User: How can a nanobody cover a surface where exposed hydrophobic side chains lie among acidic and basic ones? The target is the bacterial toxin Y4kP.

Target: MRLVWTRRALTDIDGIFAYVAAENPDSAERLTREIEARVQTLADHPEAGRPGRVEGTREFVVTGTPYILPYRVREGRVEILAVLHAARGWPNRF

Starting nanobody: DVQLVESGGGLVQAGGSLRLSCAASGFTLSDYSMYWGRQAPGKGREWVSFIGLDRGPTAYASSVKGRFTISRDNAKNTLYLQMNNLKPEDTALYYCAKGSIEYIRRLDSWGQGTQVTVSS

Backbone model:
């Protein structure tokens, strides 16, 4: 199944990279690479996440990081909707 | 037809400045994360600077932070790298690269590069 990142999700990743890179650019690179690598497993296992807080979505927890990725499966694709910090506010919809 | 063409390289004395340009065609530059990278002789490719899509943030490798500034001009579809206080260690082939929307942090396309040589 194809995996795609929405514009919101790409913007979230850019923000995470820049935030971490302000202290340590190498850590920022490793973190965003790890997030991408873990998320690519959803292409083969789209049900791996838990049912999401927003209807019609699922949530993929990136173990070992504070990040959770809401996603959905539609039109034969896994759509990554955002990259959210577990301790932050959650949007009502995507 | 995605194309990236770098220019502005050359020979410069240590402490000097250069401004690199990357003219993009075949895509709208602001729709993608954009990167400057470099490759010194006998070394692997090293990322230098990053600018996020749209009005996104910037980031820099530790070796250039405080000396280099990435920017873009969306009207000209052109990416820039202002390099100040250049050091011999900055000698490299500099290239710009377009980020992927399918695989984050992966590069879809890159230019042939422009040579920067910093003499003592």
């Amino acid at each position: 199944m194809r995996l795609v990142w929405t514009r919101r999700a790409l913007t979230d990743i850019d923000g995470i990279f820049a935030y971490v890179a302000a202290e340590n650019p190498d850590s920022a690179e490793r973190l965003t690479r790890e997030i991408e690598a873990r998320v690519q497993t959803l292409a083969d296992h789209p049900e791996a996440g838990r049912p999401g807080r927003v209807e019609g979505t699922r949530e993929f927890v990136v173990t070992g990081t504070p990040y959770i990725l809401p996603y959905r499966v539609r039109e034969g694709r896994v759509e990554i909707l955002a990259v959210l910090h577990a301790a932050r506010g959650w949007p009502n919809r995507f | 037809d995605v194309q990236l063409v770098e220019s502005g390289g050359g020979l410069v004395q240590a402490g000097g400045s250069l401004r690199l340009s990357c003219a993009a065609s075949g895509f709208t530059l602001s729709d993608y994360s954009m990167y400057w990278g470099r490759q010194a002789p006998g070394k692997g490719r090293e990322w230098v600077s990053f600018i996020g899509l749209d009005r996104g943030p910037t980031a820099y490798a530790s070796s250039v932070k405080g000396r280099f500034t990435i920017s873009r001009d969306n009207a000209k579809n052109t990416l820039y790298l202002q390099m100040n206080n250049l050091k011999p260690e900055d000698t490299a082939l500099y290239y710009c690269a377009k980020g992927s929307i399918e695989y984050i942090r992966r590069l879809d396309s890159w230019g042939q590069g422009t040579q920067v040589t910093v003499s003592s």

Model: It has to fit the greasy patches while accommodating the charges around them. All structures and binding effects here are computed, not measured. Numbering is sequential along each chain, and replacements are always in the binder.

User: Glu102 in CDR3 has a backbone hydrogen bond with target Trp5. Would Glu102→Ser be preferred over the starting design?

Model: No, predicted binding is about the same, so the start remains the current lead. Serine only grazes Trp5, suggesting glutamate adds little at this stage.

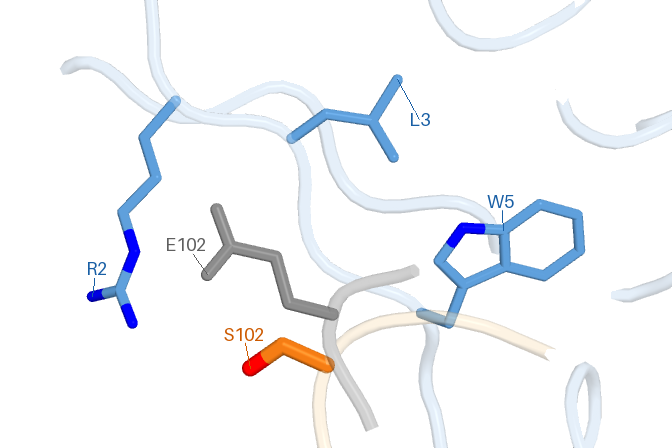
Glu102→Ser near target Arg2, Leu3 and Trp5, with the old side chain gray, the new orange and target residues blue. These views use one predicted model apiece and draw its polar contacts as dashes; the discussion ignores those that don't recur across predictions.

User: In CDR2, Leu53 contacts target Arg7, Leu10 and Asp14, Thr58 grazes target Ala18, and Ala59 meets target Phe17. Is Leu53→Arg + Thr58→Trp + Ala59→Met favourable?

Model: No, it is predicted to be unfavourable. No reliable bound structure emerges, so contacts cannot explain why.

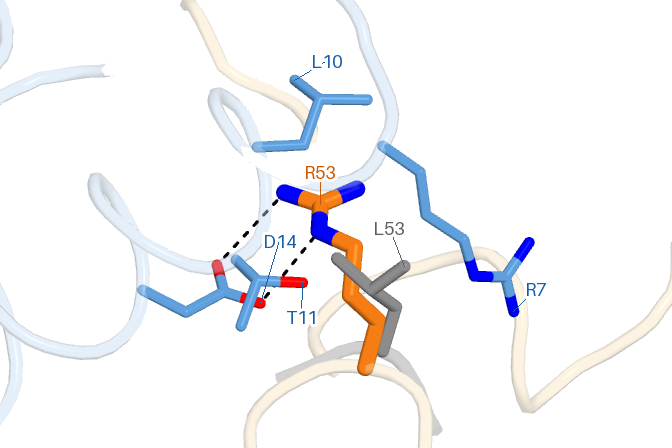
Leu53→Arg beside target Arg7, Leu10, Thr11 and Asp14.

User: CDR2's Asp54 grazes target Arg7. In CDR3, Ile104 rests against target Trp5, Ile13 and Glu36, and Arg105 contacts target Phe17, Glu29 and Thr32. Is Asp54→Phe + Ile104→Ala + Arg105→Tyr beneficial, detrimental or neutral?

Model: Detrimental in the prediction, with no dependable placement. Shrinking Ile104 may cost hydrophobic contact, but this round cannot separate the replacements.

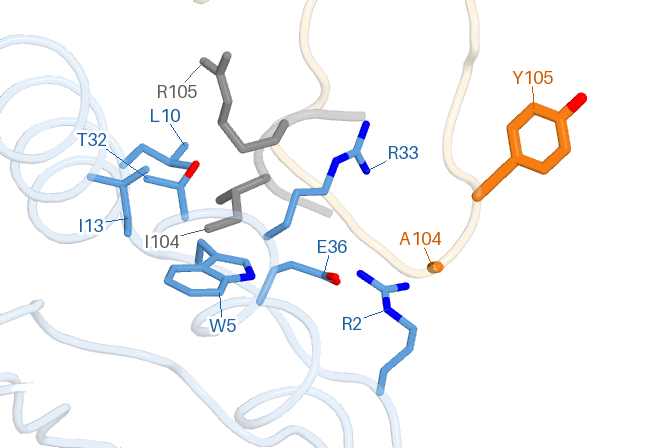
Arg105→Tyr + Ile104→Ala, laid onto the earlier pose, near target Trp5, Ile13, Thr32 and Glu36.

User: Phe50 in CDR2 lies against target Asp14 and Phe17. True or false: Phe50→Lys weakens binding.

Model: False; predicted binding improves, and this becomes the current lead. Lysine forms a salt bridge with Asp14 while still touching Phe17. It probably suits this spot because its hydrocarbon stem can meet the ring and its charged tip the acid.

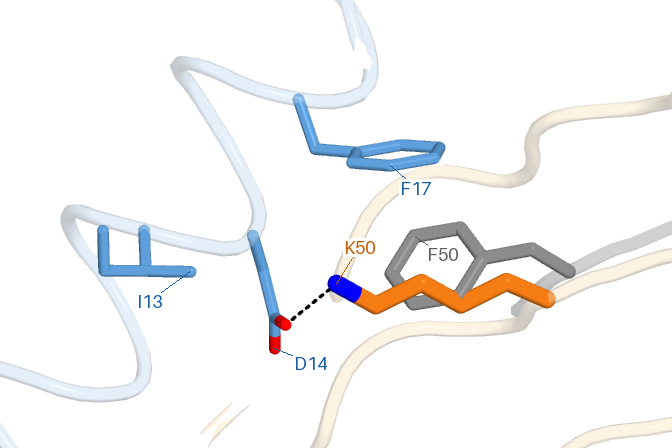
Phe50→Lys beside target Ile13, Asp14 and Phe17.

User: Lys50 now holds that bridge, while Asp54 and CDR3's Ser100 skim target Arg7 and Leu10, respectively. Does Lys50→Phe + Asp54→Tyr + Ser100→Asn bind more tightly?

Model: No, less tightly, as modelled. Tyr54 leans on Arg7, but binder Asp31 loses its salt bridge there, and Asn100 makes no lasting contact. Surrendering the bridge to target Asp14 probably contributes, given the previous round.

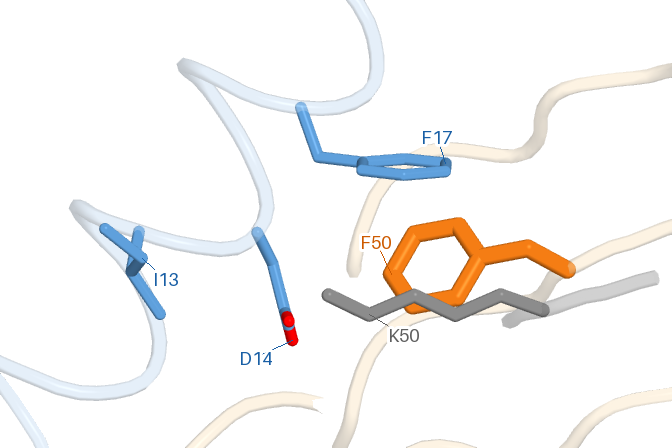
Lys50→Phe beside target Ile13, Asp14 and Phe17.

User: CDR1's Ser33 hydrogen-bonds to target Asp14, Glu102 now pairs with target Arg2, and CDR3's Arg106 brushes target Glu36. Would Ser33→Asp + Glu102→Arg + Arg106→Glu be preferred?

Model: No, the current lead is predicted to bind far better. The variant has no trustworthy pose. Each replacement would face a like charge, so repulsion is a plausible cause.

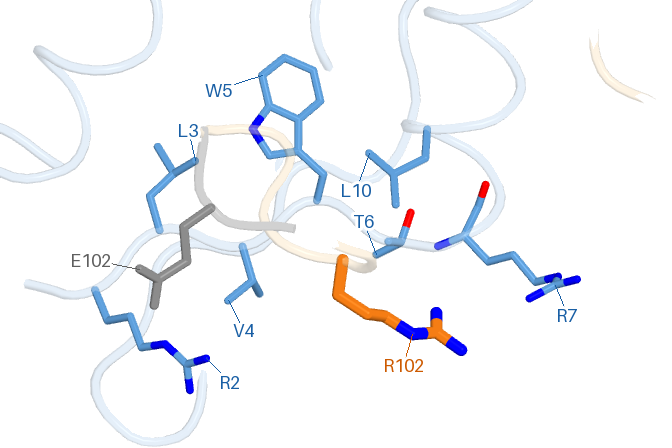
Glu102→Arg, laid onto the earlier pose, near target Arg2, Trp5 and Arg7.

User: Arg105 forms a salt bridge with target Glu29 and lies along target Thr32, Arg33 and Glu36. Is Arg105→Gly favourable?

Model: Yes, the prediction is favourable, making this the current lead. Glycine scarcely reaches Thr32 and Arg33. Removing a positive charge beside Arg33 may outweigh the lost contacts.

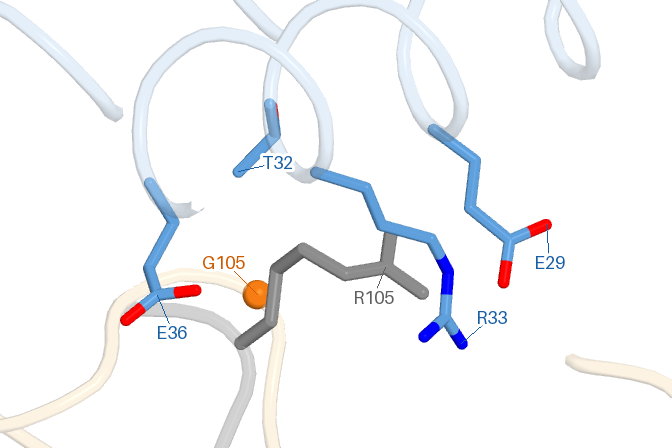
Arg105→Gly beside target Glu29, Thr32, Arg33 and Glu36.

User: Ser30 in CDR1 just reaches target Arg7. Choose a label for Ser30→Gly: beneficial, detrimental or neutral.

Model: Neutral, as computed, so it is not kept. Glycine's contact is equally faint, consistent with a peripheral position.

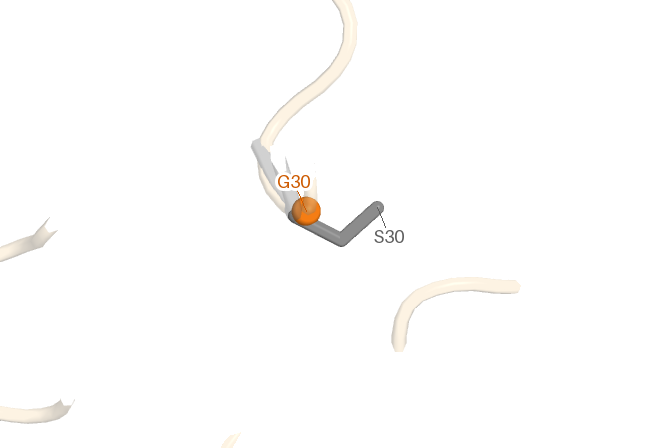
Ser30→Gly, with no target residue close enough to draw.

User: Leu53 rests on target Arg7 and Leu10, Asp54 grazes that arginine, and CDR2's Pro57 meets target Asp14 and Ala18. True or false: Leu53→Ile + Asp54→Glu + Pro57→Val weakens binding.

Model: True, it is expected to bind less well. Ile53 trades Arg7 for target Thr11, Glu54 gains a salt bridge to Arg7, and Val57 keeps proline's partners. Altered branching or lost proline rigidity might outweigh the new bridge.

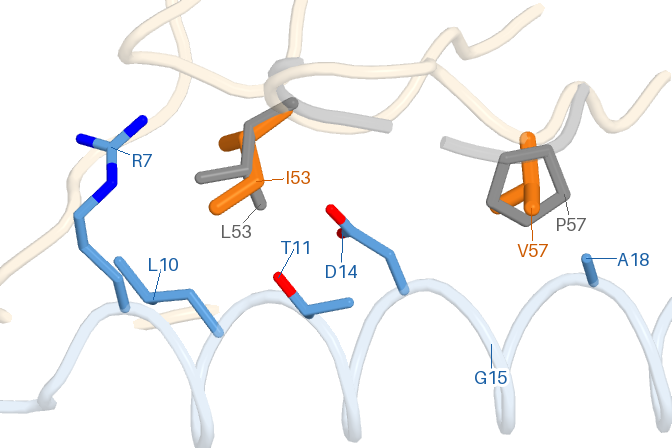
Leu53→Ile + Pro57→Val near target Arg7, Leu10, Thr11, Asp14 and Ala18.

User: Ile101 in CDR3 sits against target Leu10. Does Ile101→Thr bind more tightly?

Model: No, about as tightly in the prediction, and the current lead stands. Threonine still meets Leu10, so a smaller side chain seems sufficient.

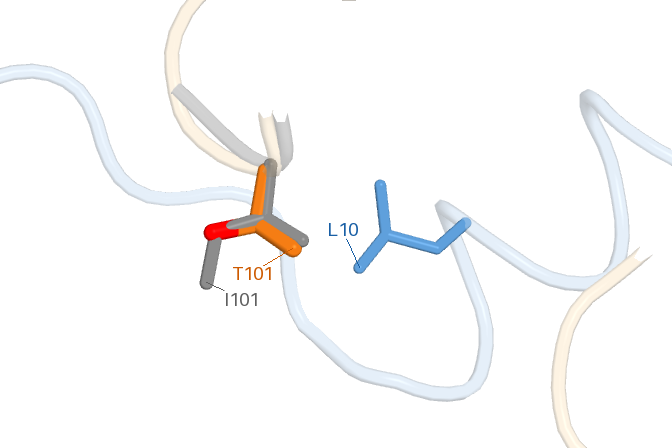
Ile101→Thr beside target Leu10.

User: Pro57 and Ile101 keep those contacts, and Glu102 bonds with target Arg2 and Trp5. Would Pro57→Met + Ile101→Trp + Glu102→Trp be preferred?

Model: No, predicted binding is far worse, without a credible bound arrangement. Adjacent tryptophans may crowd the site, and neither can supply the salt bridge to Arg2.

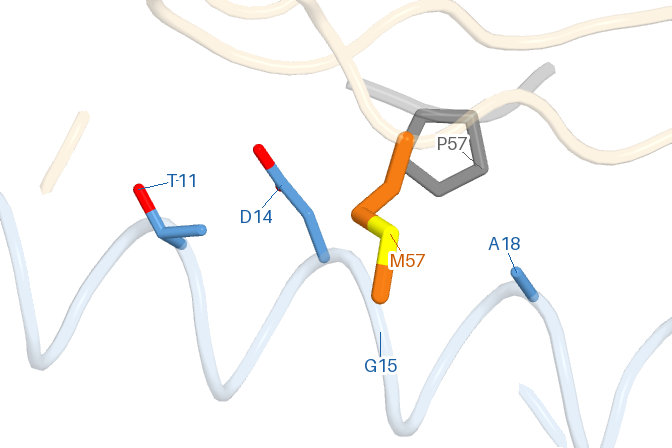
Pro57→Met beside target Thr11, Asp14, Gly15 and Ala18.

User: Ser30 skims target Arg7, Ile101 meets target Leu10, and Gly105 hardly contacts target Thr32 and Arg33. Is Ser30→Gly + Ile101→Leu + Gly105→Tyr favourable?

Model: Yes, it is predicted to be favourable, and all three enter the current lead. Leu101 makes a backbone-to-backbone hydrogen bond with target Trp5. Tyr105 spreads across target Glu29, Thr32, Arg33 and Glu36, plausibly filling arginine's former space without its charge. This round alone cannot assign the credit.

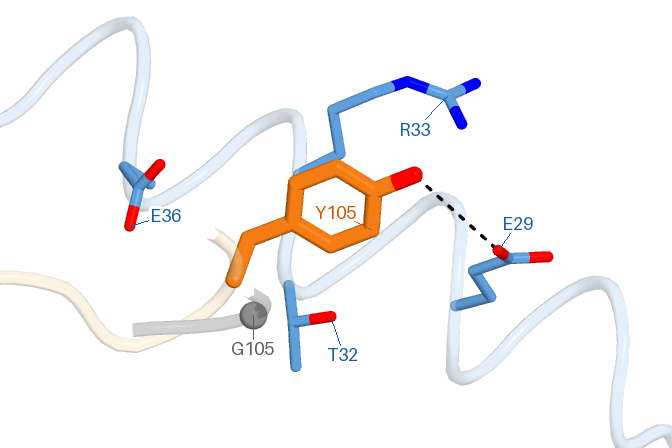
Gly105→Tyr beside target Glu29, Thr32, Arg33 and Glu36.

User: Tyr105 covers that helical patch, Ser100 brushes target Leu10, and Arg106 has a backbone hydrogen bond with target Glu36. Is Ser100→Tyr + Tyr105→Phe + Arg106→Ser beneficial, detrimental or neutral?

Model: Detrimental, as modelled. The binder shifts: Tyr100 meets target Trp5 and Glu36, Phe105 retains only target Arg33, and Ser106 has no stable partner. Backbone hydrogen bonds to Trp5 disappear, perhaps because added bulk displaces the loop.

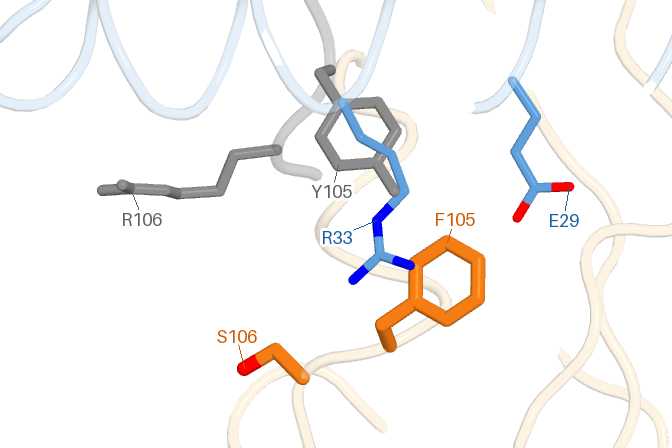
Tyr105→Phe + Arg106→Ser near target Glu29 and Arg33, with the old binder laid onto the new pose.

User: Leu53 touches target Arg7 and Leu10, Asp54 now has a salt bridge to that arginine, and Tyr105 covers the same patch. True or false: Leu53→Val + Asp54→Thr + Tyr105→Phe weakens binding.

Model: True, predicted binding is far weaker. Val53 loses Arg7, and Thr54 offers it a hydrogen bond instead of a salt bridge. Phe105 lies against target Phe17 and Arg33, leaving target Glu29 and Thr32. Losses in both loops probably add up.

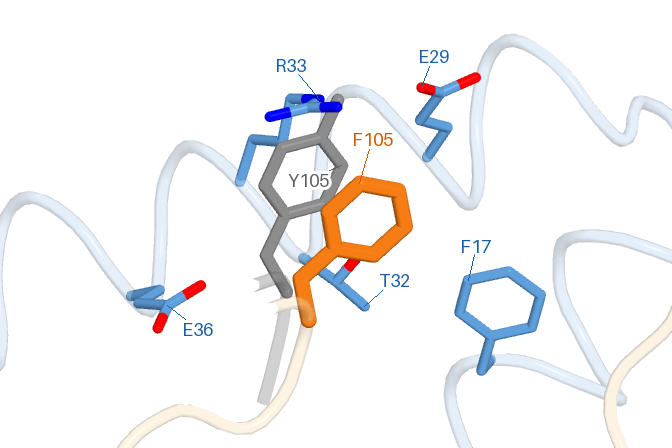
Tyr105→Phe near target Phe17, Glu29, Thr32, Arg33 and Glu36.

User: Tyr105 spans target Glu29, Thr32, Arg33 and Glu36. Does Tyr105→Gly alone bind more tightly?

Model: No, less tightly, as computed. Glycine merely grazes Thr32, and backbone hydrogen bonds from Leu101 to target Trp5 and Glu102 to target Gln40 vanish. This isolates a contribution from tyrosine, which may also steady the loop.

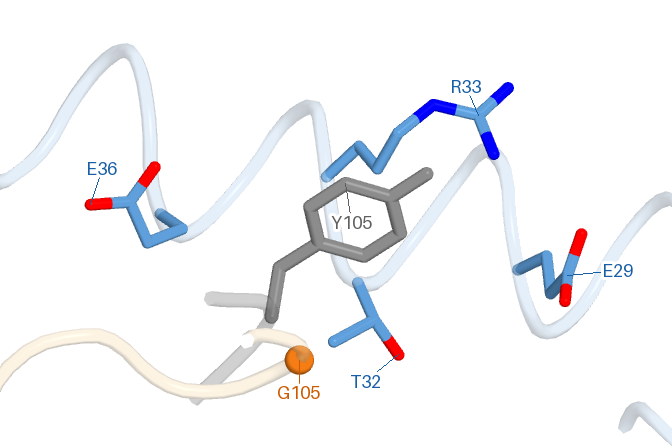
Tyr105→Gly beside target Glu29, Thr32, Arg33 and Glu36.

User: Ile104 nestles among target Trp5, Ile13, Thr32, Ile35 and Glu36. Would Ile104→Asp be preferred?

Model: No, the current lead is predicted to bind far better, and the variant cannot be placed reliably. Burying a carboxylate in a largely hydrophobic pocket, beside Glu36, is probably costly.

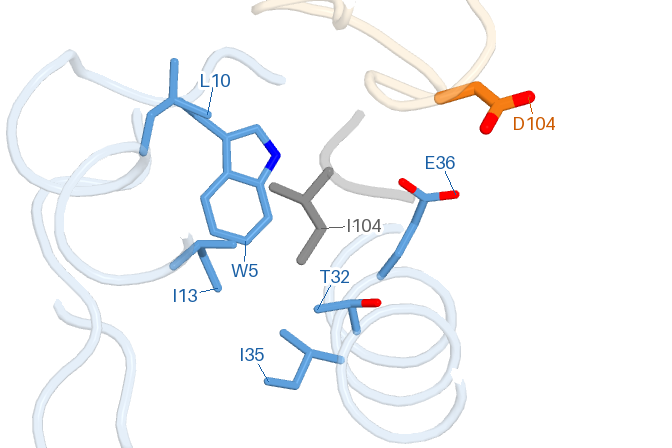
Ile104→Asp, laid onto the earlier pose, near target Trp5, Ile13, Ile35 and Glu36.

User: Which design is best overall?

Model: The one carrying Ser30→Gly + Phe50→Lys + Ile101→Leu + Arg105→Tyr, predicted to bind far better than the start, with a confidently modelled interface.

Final nanobody: DVQLVESGGGLVQAGGSLRLSCAASGFTLGDYSMYWGRQAPGKGREWVSKIGLDRGPTAYASSVKGRFTISRDNAKNTLYLQMNNLKPEDTALYYCAKGSLEYIYRLDSWGQGTQVTVSS

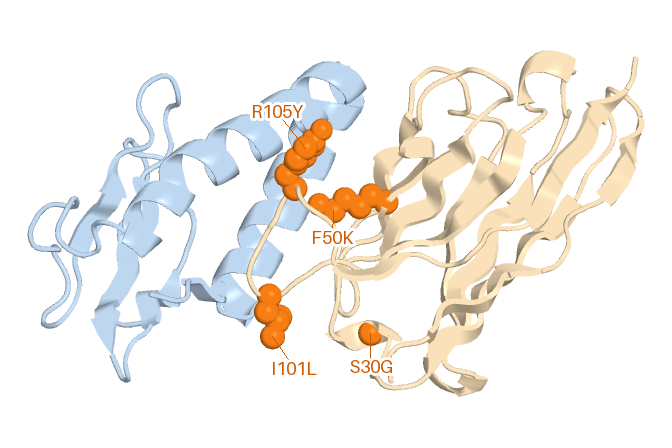
The final complex, with the target pale blue, the binder pale orange and side chains that differ from the start as orange spheres.

User: What does this target want from a binder?

Model: The predictions favour hydrophobic isoleucine at binder position 104, in the pocket lined by target Trp5, Ile13 and Ile35. They favour lysine at 50, opposite target Asp14, and uncharged tyrosine at 105, along the helix bearing target Arg33. Single replacements support each choice.

The modelled interface also pairs binder Asp31 and Asp54 with target Arg7, sets Ser33, Leu53 and Pro57 around target Asp14, and ties CDR3 to target Trp5 and Glu36 through backbone hydrogen bonds, though their individual worth is less certain. Binder positions 30, 101 and 102 each tolerate a smaller residue in the designs tried.

The predictions argue against an acid at 104, phenylalanine at 50, and arginine or glycine in place of Tyr105. More tentatively, the combined replacements warn against facing target charges with like charges and crowding positions 100 to 102 with large aromatic rings.